# Redesigning an antibody Fv against a rubredoxin-like protein

The target is a bacterial rubredoxin-like domain-containing protein: MKNYQCSKCGTALQSDKTPSAFNCPKGGHHQWTDLGEVGPNNYQCKKCGLLLKSKNTPSAFNCPSGGHHQWTKL

The starting Fv, with each chain numbered sequentially: VH: EVQLVQSGAEVKKPGASVKVSCKASGYTFTDYGMHWVRQAPGQGLEWIGGITIEDNVIVYRRKFQGRVTMTADTSTSTVYMELSSLRSEDTAVYYCARDAGKLRFDVWGQGTLVTVSS VL: DVQVTQSPSSLSASVGDRVTITCRSSQSQSNDNGKIYLSWYLHKPGKAPQLLIYEASNRASGVPDRFSGSGSGTDFTLTISSLQPEDFATYYCMQGFEYLSTFGQGTKVEIK

The two are predicted to dock like this:
Amino acid sequence: MKNYQCSKCGTALQSDKTPSAFNCPKGGHHQWTDLGEVGPNNYQCKKCGLLLKSKNTPSAFNCPSGGHHQWTKL
Amino acid sequence: EVQLVQSGAEVKKPGASVKVSCKASGYTFTDYGMHWVRQAPGQGLEWIGGITIEDNVIVYRRKFQGRVTMTADTSTSTVYMELSSLRSEDTAVYYCARDAGKLRFDVWGQGTLVTVSS
Amino acid sequence: DVQVTQSPSSLSASVGDRVTITCRSSQSQSNDNGKIYLSWYLHKPGKAPQLLIYEASNRASGVPDRFSGSGSGTDFTLTISSLQPEDFATYYCMQGFEYLSTFGQGTKVEIK
């Protein structure tokens, strides 16, 4: 089970597989980033505001607000 | 007959957690999605999140991210929604709804009242 | 997040009237996979919501043909061709994309 986020629309979800790319709210296809394994720790990105539960510090790549995520462990 | 039967009403204090169950019957559980929707007093319907059972994809509305956990147990055909760090504004009737695809919520549970009060 | 706005927020009408409710989103509905994620629901106090229309224009099983839906892109419409006493309720559109869903704020229909 991994956390994914679309770098275009910011949608976040948990999935065992890469999610479907169809029908992105920002038009065209989603651009999913694998943020790492789901786990018990709360992290929040200071840029895009995404709050997720992760095993380790999530990947910094492809923040929907541009550049890299800035994760804070809560 | 297709049915979704939810667990009973809950009264909770601020800061607690609540776990609501939704037991499905009368259909192939894994062929459909399951979503949670709530209505606070005097408010409209609010989508909380959903599970695509077959693909095991779980999505939450952003405002609930980090406070909500949804799980499915295929052996009992039951979906659970747990909401933590409860606040008074979480007082609502919570519904489960079956997704027949393309957000076609064709069958709904009877609703579960969750009251959060001091 | 996608914003979905219904219009009007409320209305009063007589039995037999034609009622039109509009649902507008901040983002266009894409049909790139043949999927249209737009549905309409009826909700009465003390009862679970009831599906009326799915995929913008298809009536759900058991829904009277006085209910119809239309639209595409950002603008969708629910029409009740001849309002009946049992049609007083709050009506919601729900618009989504592959994984995200959003309800409109609702339209309360009161029958005189």

All structures and binding effects here are computed predictions, not measurements.

Design 1. The first replacement is VH V57T, in CDR-H2, where valine rests against target Leu13. With V57T in place, the target is predicted to be engaged better than by the starting Fv, and this becomes the current lead. Threonine keeps the Leu13 contact and also packs against and hydrogen-bonds to target Ser15, while VH Asp55 gains a contact with target Lys17. The likely advantage is a hydroxyl added to a valine-like shape.

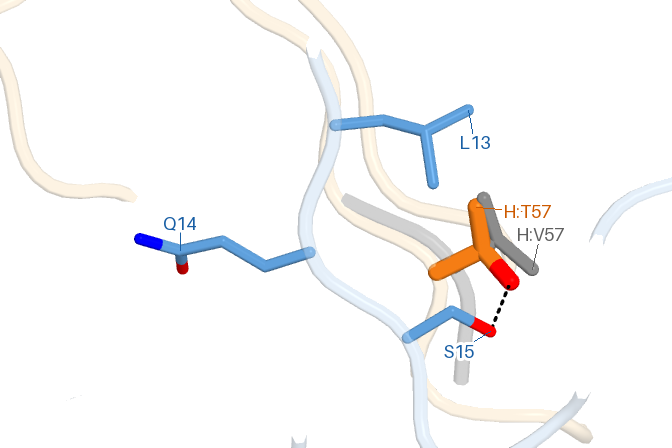
VH V57T beside target Leu13, Gln14 and Ser15, with the old side chain gray, the new one orange and target residues blue. Throughout, dashed lines are the polar contacts of just the one model drawn; the text follows the consensus of the predictions, so the two can differ.

Design 2. VL N31D changes a CDR-L1 asparagine that has no lasting contact with the target. Predicted affinity is diminished versus the current lead. The aspartate makes no steady contact either, but VL Ser30 and Asp32 let go of target Asn23, and VL Glu98 leaves target Phe22. The added charge may unsettle its neighbors.

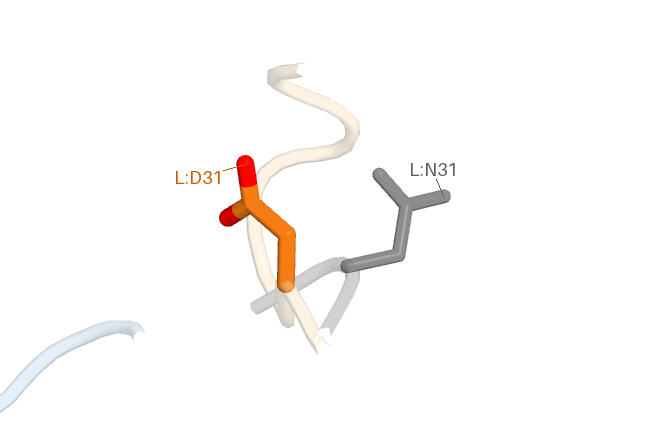
VL N31D, with no target residue near enough to be drawn.

Design 3. VL N31D/D32E also lengthens the aspartate that touches target Phe22 and hydrogen-bonds to the Asn23 backbone. Think of this pair as a downgrade to predicted binding. VL Glu32 keeps Phe22 but not the hydrogen bond, and VL Asp31 only grazes Asn23. VL Glu98 loses its backbone bond to Asn23 too, so a looser hold on this target loop may be responsible.

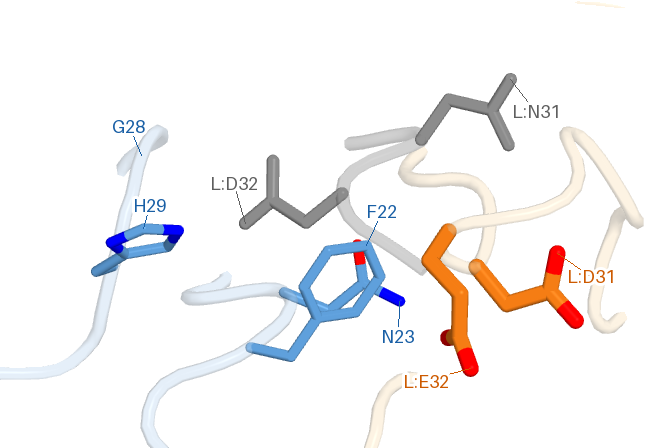
VL N31D/D32E near target Phe22, Asn23 and His29.

Design 4. VL Y99W replaces a CDR-L3 tyrosine that nestles among target Leu13, Pro19, Ser20 and Trp32 and hydrogen-bonds to the Ser20 backbone. On this prediction, Y99W would make binding much weaker. Tryptophan holds only Leu13 and Trp32, and CDR-L1 loses contacts with target Phe22 and Asn23. The larger ring system probably fits poorly, and it lacks tyrosine's hydroxyl.

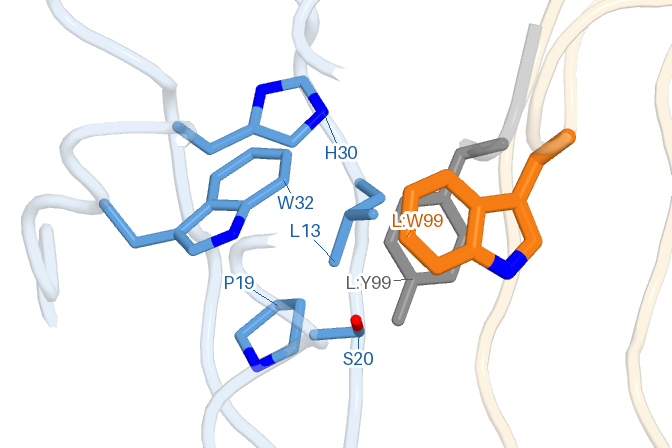
VL Y99W among target Leu13, Pro19, Ser20 and Trp32.

Design 5. VH L103R, at a CDR-H3 position with no steady target contact, is combined with VL N31D/D32E beside target Phe22 and Asn23. This variant is expected to bind more tightly than the current lead, and all three replacements carry forward. VL Phe97 gains a backbone hydrogen bond to Asn23, while target Pro25 trades VL Phe97 for VL Gln27 and Glu98. Only the arginine separates this from design 3, so it makes the difference in this background. It has no steady target contact itself, which leaves the mechanism unexplained.

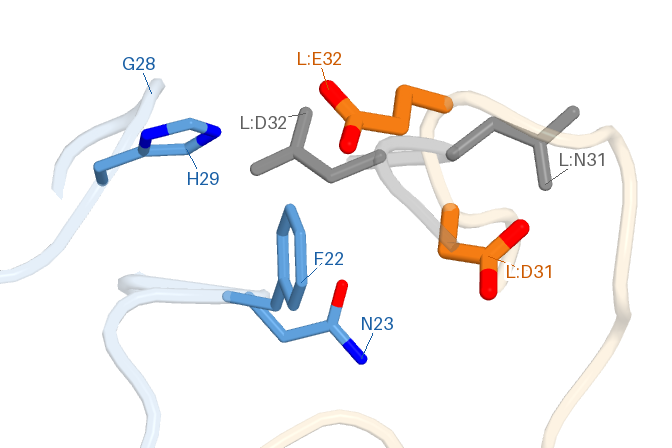
VL N31D/D32E beside target Phe22, Asn23, Gly28 and His29.

Design 6. VL E32S/E98N replaces two glutamates that touch target Phe22 and Pro25, respectively. The pair seems inconsequential for modelled binding and is not kept. VL Ser32 loses steady contact, while VL Asn98 keeps Pro25 and hydrogen-bonds to target Thr11 and His30. A loss and a gain may cancel, or neither may matter much.

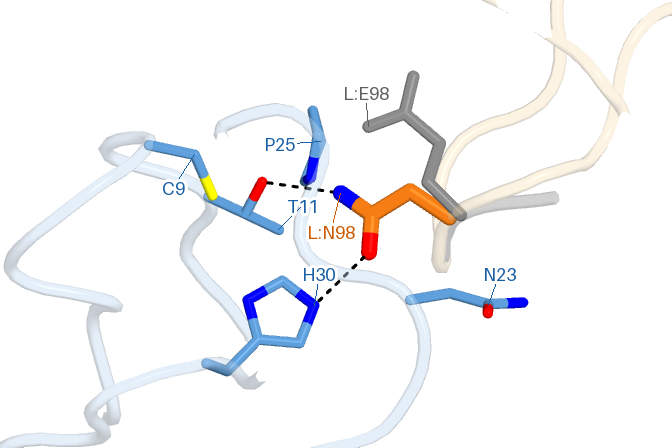
VL E98N near target Thr11, Asn23, Pro25 and His30.

Design 7. VL Q27V/F97L changes the glutamine on target Pro25 and the phenylalanine that packs against target Asn23 and bonds to it through the backbone. With both in place, the target is predicted to be engaged worse than by the current lead. VL Val27 hardly reaches Pro25, and VL Leu97 stays against Asn23 without the hydrogen bond. Either smaller side chain could account for the loss.

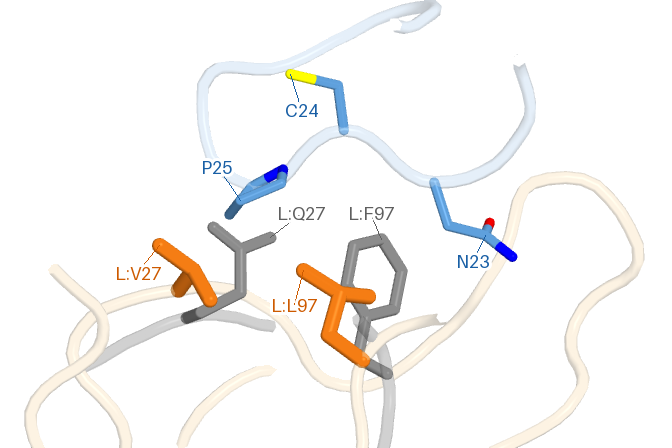
VL Q27V/F97L beside target Asn23, Cys24 and Pro25.

Design 8. VL Y99A removes the tyrosine side chain that lies against target Leu13 and Trp32 and bonds to the Ser20 backbone. Computed affinity is diminished versus the current lead. Alanine merely brushes target Thr11 and Leu13, presumably because a methyl group cannot fill the space the ring leaves.

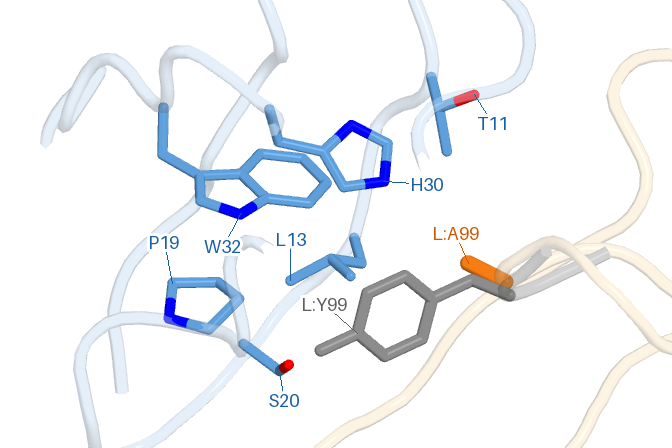
VL Y99A among target Thr11, Leu13, Ser20 and Trp32.

Design 9. VL Q27Y/E98S replaces two residues that both touch target Pro25. Think of it as a predicted upgrade to binding, and both replacements join the current lead. The new residues keep Pro25, and VL Ser98 adds hydrogen bonds to target His30 and the Asn23 backbone. Aromatic rings often stack well on proline, and a short hydroxyl side chain may suit these polar partners, but the two contributions cannot be separated.

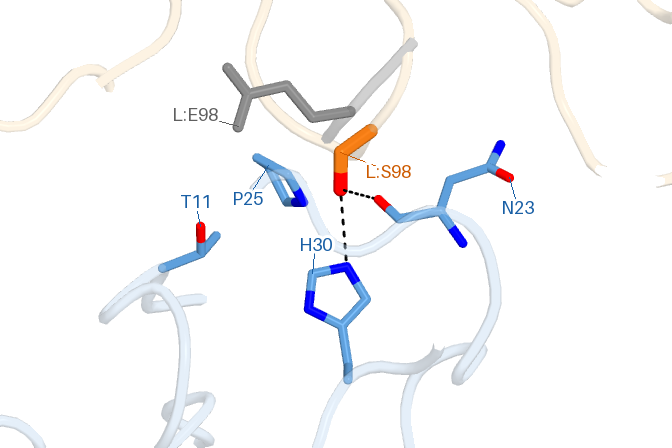
VL E98S near target Asn23, Pro25 and His30.

Design 10. VH T57V with VL S98E restores two starting residues, removing the hydroxyls that bond to target Ser15 and to target Asn23 and His30. On this prediction, the pair would make binding far weaker. VH Val57 touches only target Leu13, VL Glu98 touches only target Pro25, and neighbors lose contacts with target Met1, Lys17 and Pro19. The missing hydrogen bonds probably help seat both binder loops.

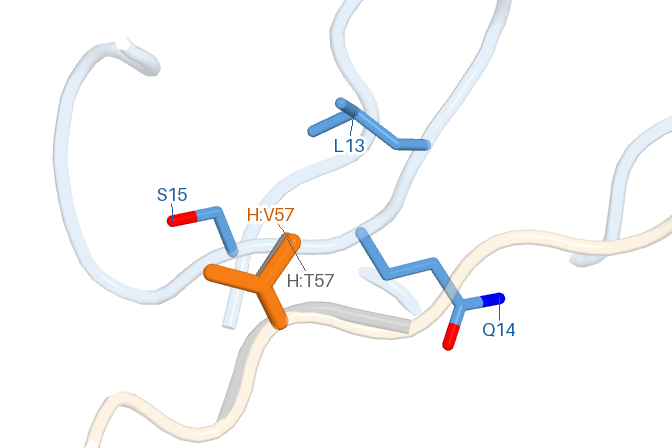
VH T57V beside target Leu13, Gln14 and Ser15.

Design 11. VL E32D shortens a glutamate that now only skims target Phe22 and His29. The variant is expected to bind about as well as the current lead, which keeps its glutamate. Aspartate makes no lasting contact, suggesting that side-chain length matters little at this edge of the interface.

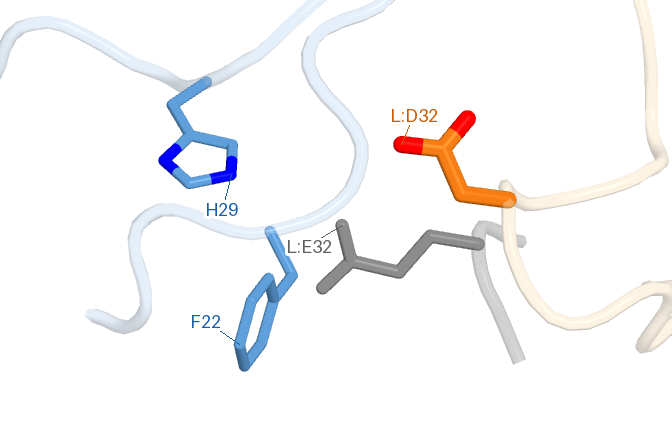
VL E32D near target Phe22 and His29.

Design 12. VH D55T with VL S98M changes the aspartate against target Lys17 and the serine bonded to target Asn23 and His30. Placed in the current lead, the pair seems strongly unfavorable to predicted binding. VH Thr55 makes only glancing contacts, VL Met98 lies against target Phe22 without serine's hydrogen bonds, and VL Phe97 loses its bond to Asn23. Removing an acid beside a lysine and putting a long nonpolar chain in a polar spot could both hurt.

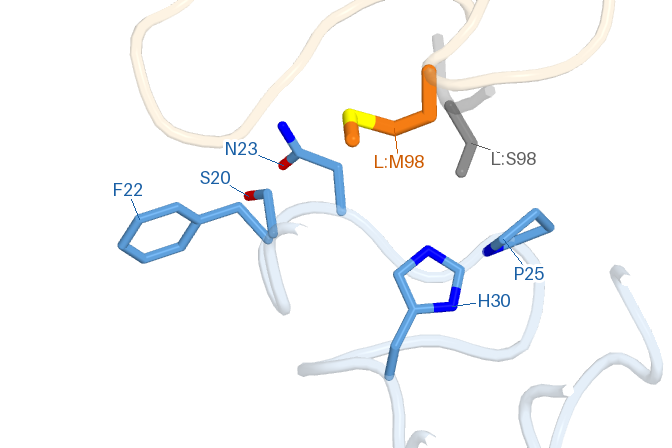
VL S98M near target Phe22, Asn23, Pro25 and His30.

Design 13. VH V59T alters another valine resting on target Leu13. With V59T in place, the target is predicted to be engaged about as well as by the current lead, so valine stays. Threonine preserves the packing but, unlike at VH position 57, finds no hydrogen-bond partner on the target, which may be why it adds nothing.

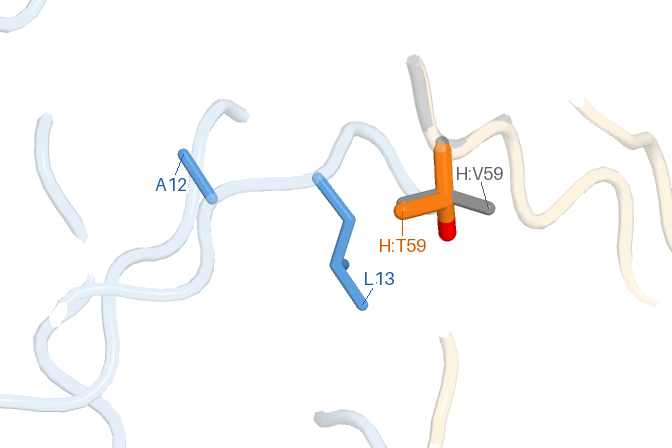
VH V59T beside target Ala12 and Leu13.

Design 14. VH T57Q replaces the threonine that touches target Leu13 and bonds to target Ser15. Modelled affinity is diminished versus the current lead. Glutamine makes those same contacts, yet VH Asp55 loses target Lys17. The hydrogen bond alone is apparently not enough, and threonine's compact shape may help position the loop.

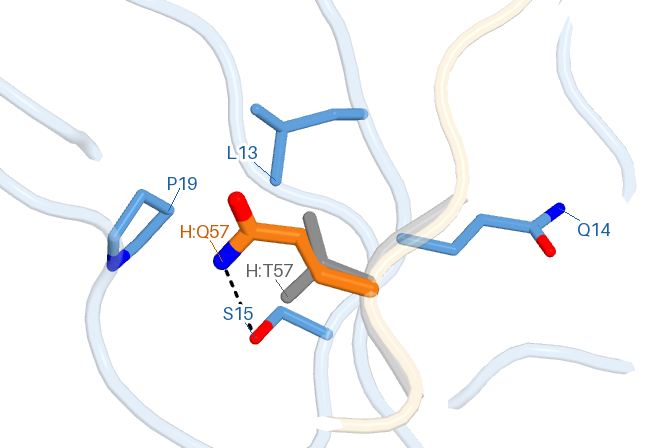
VH T57Q near target Leu13, Ser15 and Pro19.

Design 15. VH T57L with VL S98Q enlarges the threonine bonded to target Ser15 and the serine bonded to target Asn23 and His30. Think of this as a large downgrade to predicted binding. Both new residues keep the packing but lose the hydrogen bonds, and neighbors give up contacts with target Met1, Lys17 and Asn23. Both sites plausibly prefer small hydroxyl side chains, though either could dominate the result.

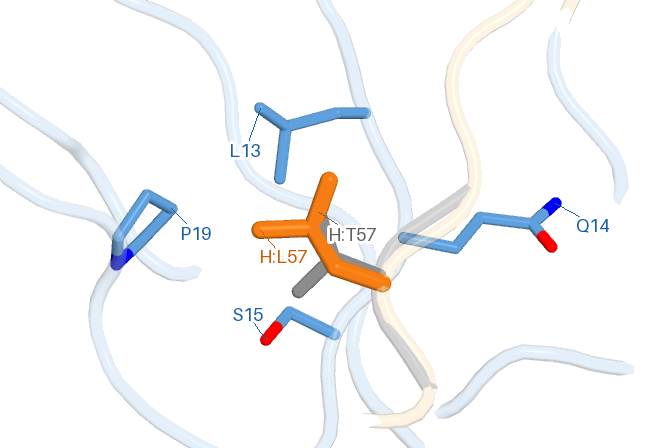
VH T57L near target Leu13, Ser15 and Pro19.

Design 16. VH N56H with VL Y99N changes the asparagine against target Met1 and Asp16 and the tyrosine among target Leu13, Pro19 and Trp32. On this prediction, the pair would make binding weaker. VH His56 only brushes the target. VL Asn99 touches target Thr11 and Trp32 and bonds to His30, while VL Ser98 loses its hydrogen bonds. The new bond probably cannot repay these losses.

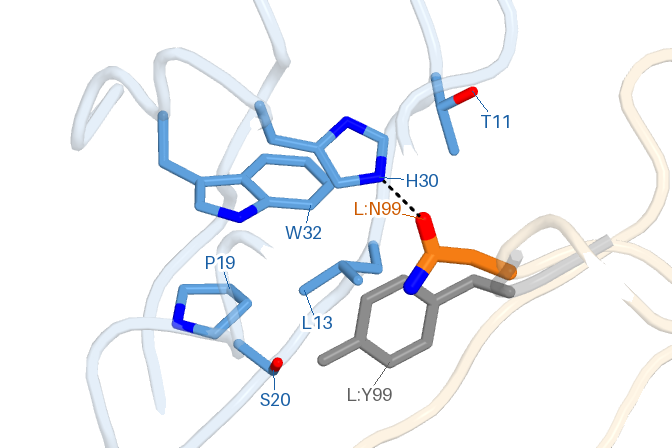
VL Y99N among target Thr11, Leu13, His30 and Trp32.

Design 17. VL F97Y/Y99D/L100H replaces the phenylalanine on target Asn23, the same central tyrosine and the leucine on target Thr11. The variant is expected to bind less tightly than the current lead. VL Tyr97 keeps phenylalanine's contacts, but VL His100 scarcely reaches Thr11. VL Asp99 touches Thr11 and bonds to target His30, and VL Ser98 again loses its hydrogen bonds. The missing ring at VL position 99 is a likely cause, though it is not isolated here.

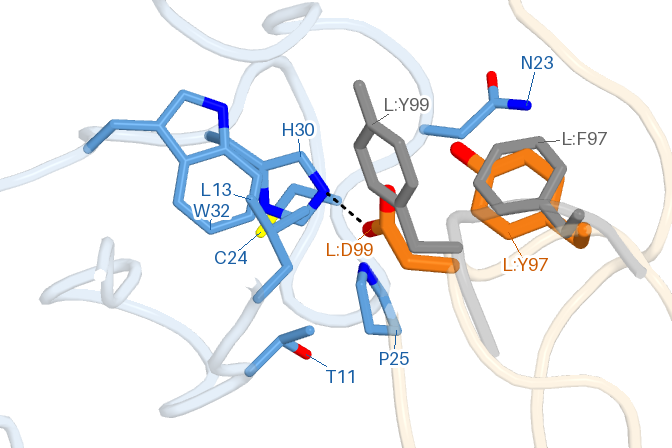
VL F97Y/Y99D near target Thr11, Asn23, His30 and Trp32.

The best overall is design 9, which carries VH V57T/L103R and VL Q27Y/N31D/D32E/E98S. Its interface is modelled with confidence, and it is predicted to bind far better than the starting Fv.

Its sequence is: VH: EVQLVQSGAEVKKPGASVKVSCKASGYTFTDYGMHWVRQAPGQGLEWIGGITIEDNTIVYRRKFQGRVTMTADTSTSTVYMELSSLRSEDTAVYYCARDAGKRRFDVWGQGTLVTVSS VL: DVQVTQSPSSLSASVGDRVTITCRSSYSQSDENGKIYLSWYLHKPGKAPQLLIYEASNRASGVPDRFSGSGSGTDFTLTISSLQPEDFATYYCMQGFSYLSTFGQGTKVEIK

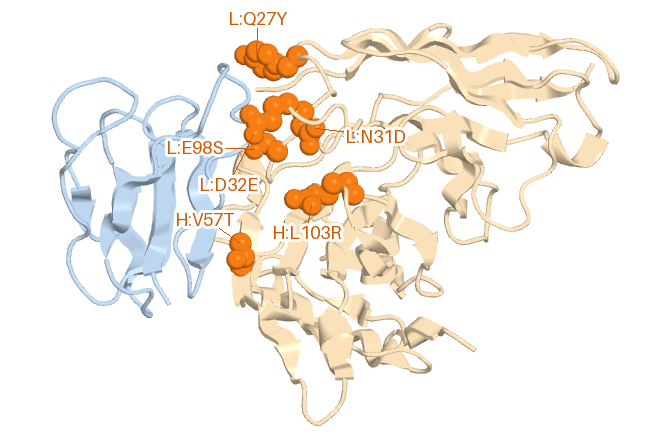
The final complex, with the target pale blue, the binder pale orange and side chains that differ from the start as orange spheres.

The predictions favor a binder that grips this target mainly through CDR-H2 and CDR-L3. In CDR-H2, VH Ile58 pairs backbone to backbone with target Gln14, and VH position 57 does best with threonine, which is compact and reaches both target Leu13 and Ser15. VH Asp55 and Asn56 cover target Lys17, Asp16 and Met1, while VH position 59 accepts valine or threonine against Leu13.

In CDR-L3, the predictions favor VL Tyr99, which packs among target Leu13, Pro19 and Trp32 and bonds to the Ser20 backbone. The best arrangement around it has a small hydroxyl side chain at VL position 98 for target Asn23 and His30, VL Phe97 and Leu100 on either side, and VL Tyr27 on target Pro25, although these positions are only varied in combinations. VL position 32 is tolerant in the later designs, and VH Arg103 helps alongside VL N31D/D32E without steady contact.

The predictions argue against longer or purely nonpolar side chains at VH position 57, any of the tested substitutes for VL Tyr99, and VL N31D without VH Arg103. More tentatively, they also argue against long side chains at VL position 98.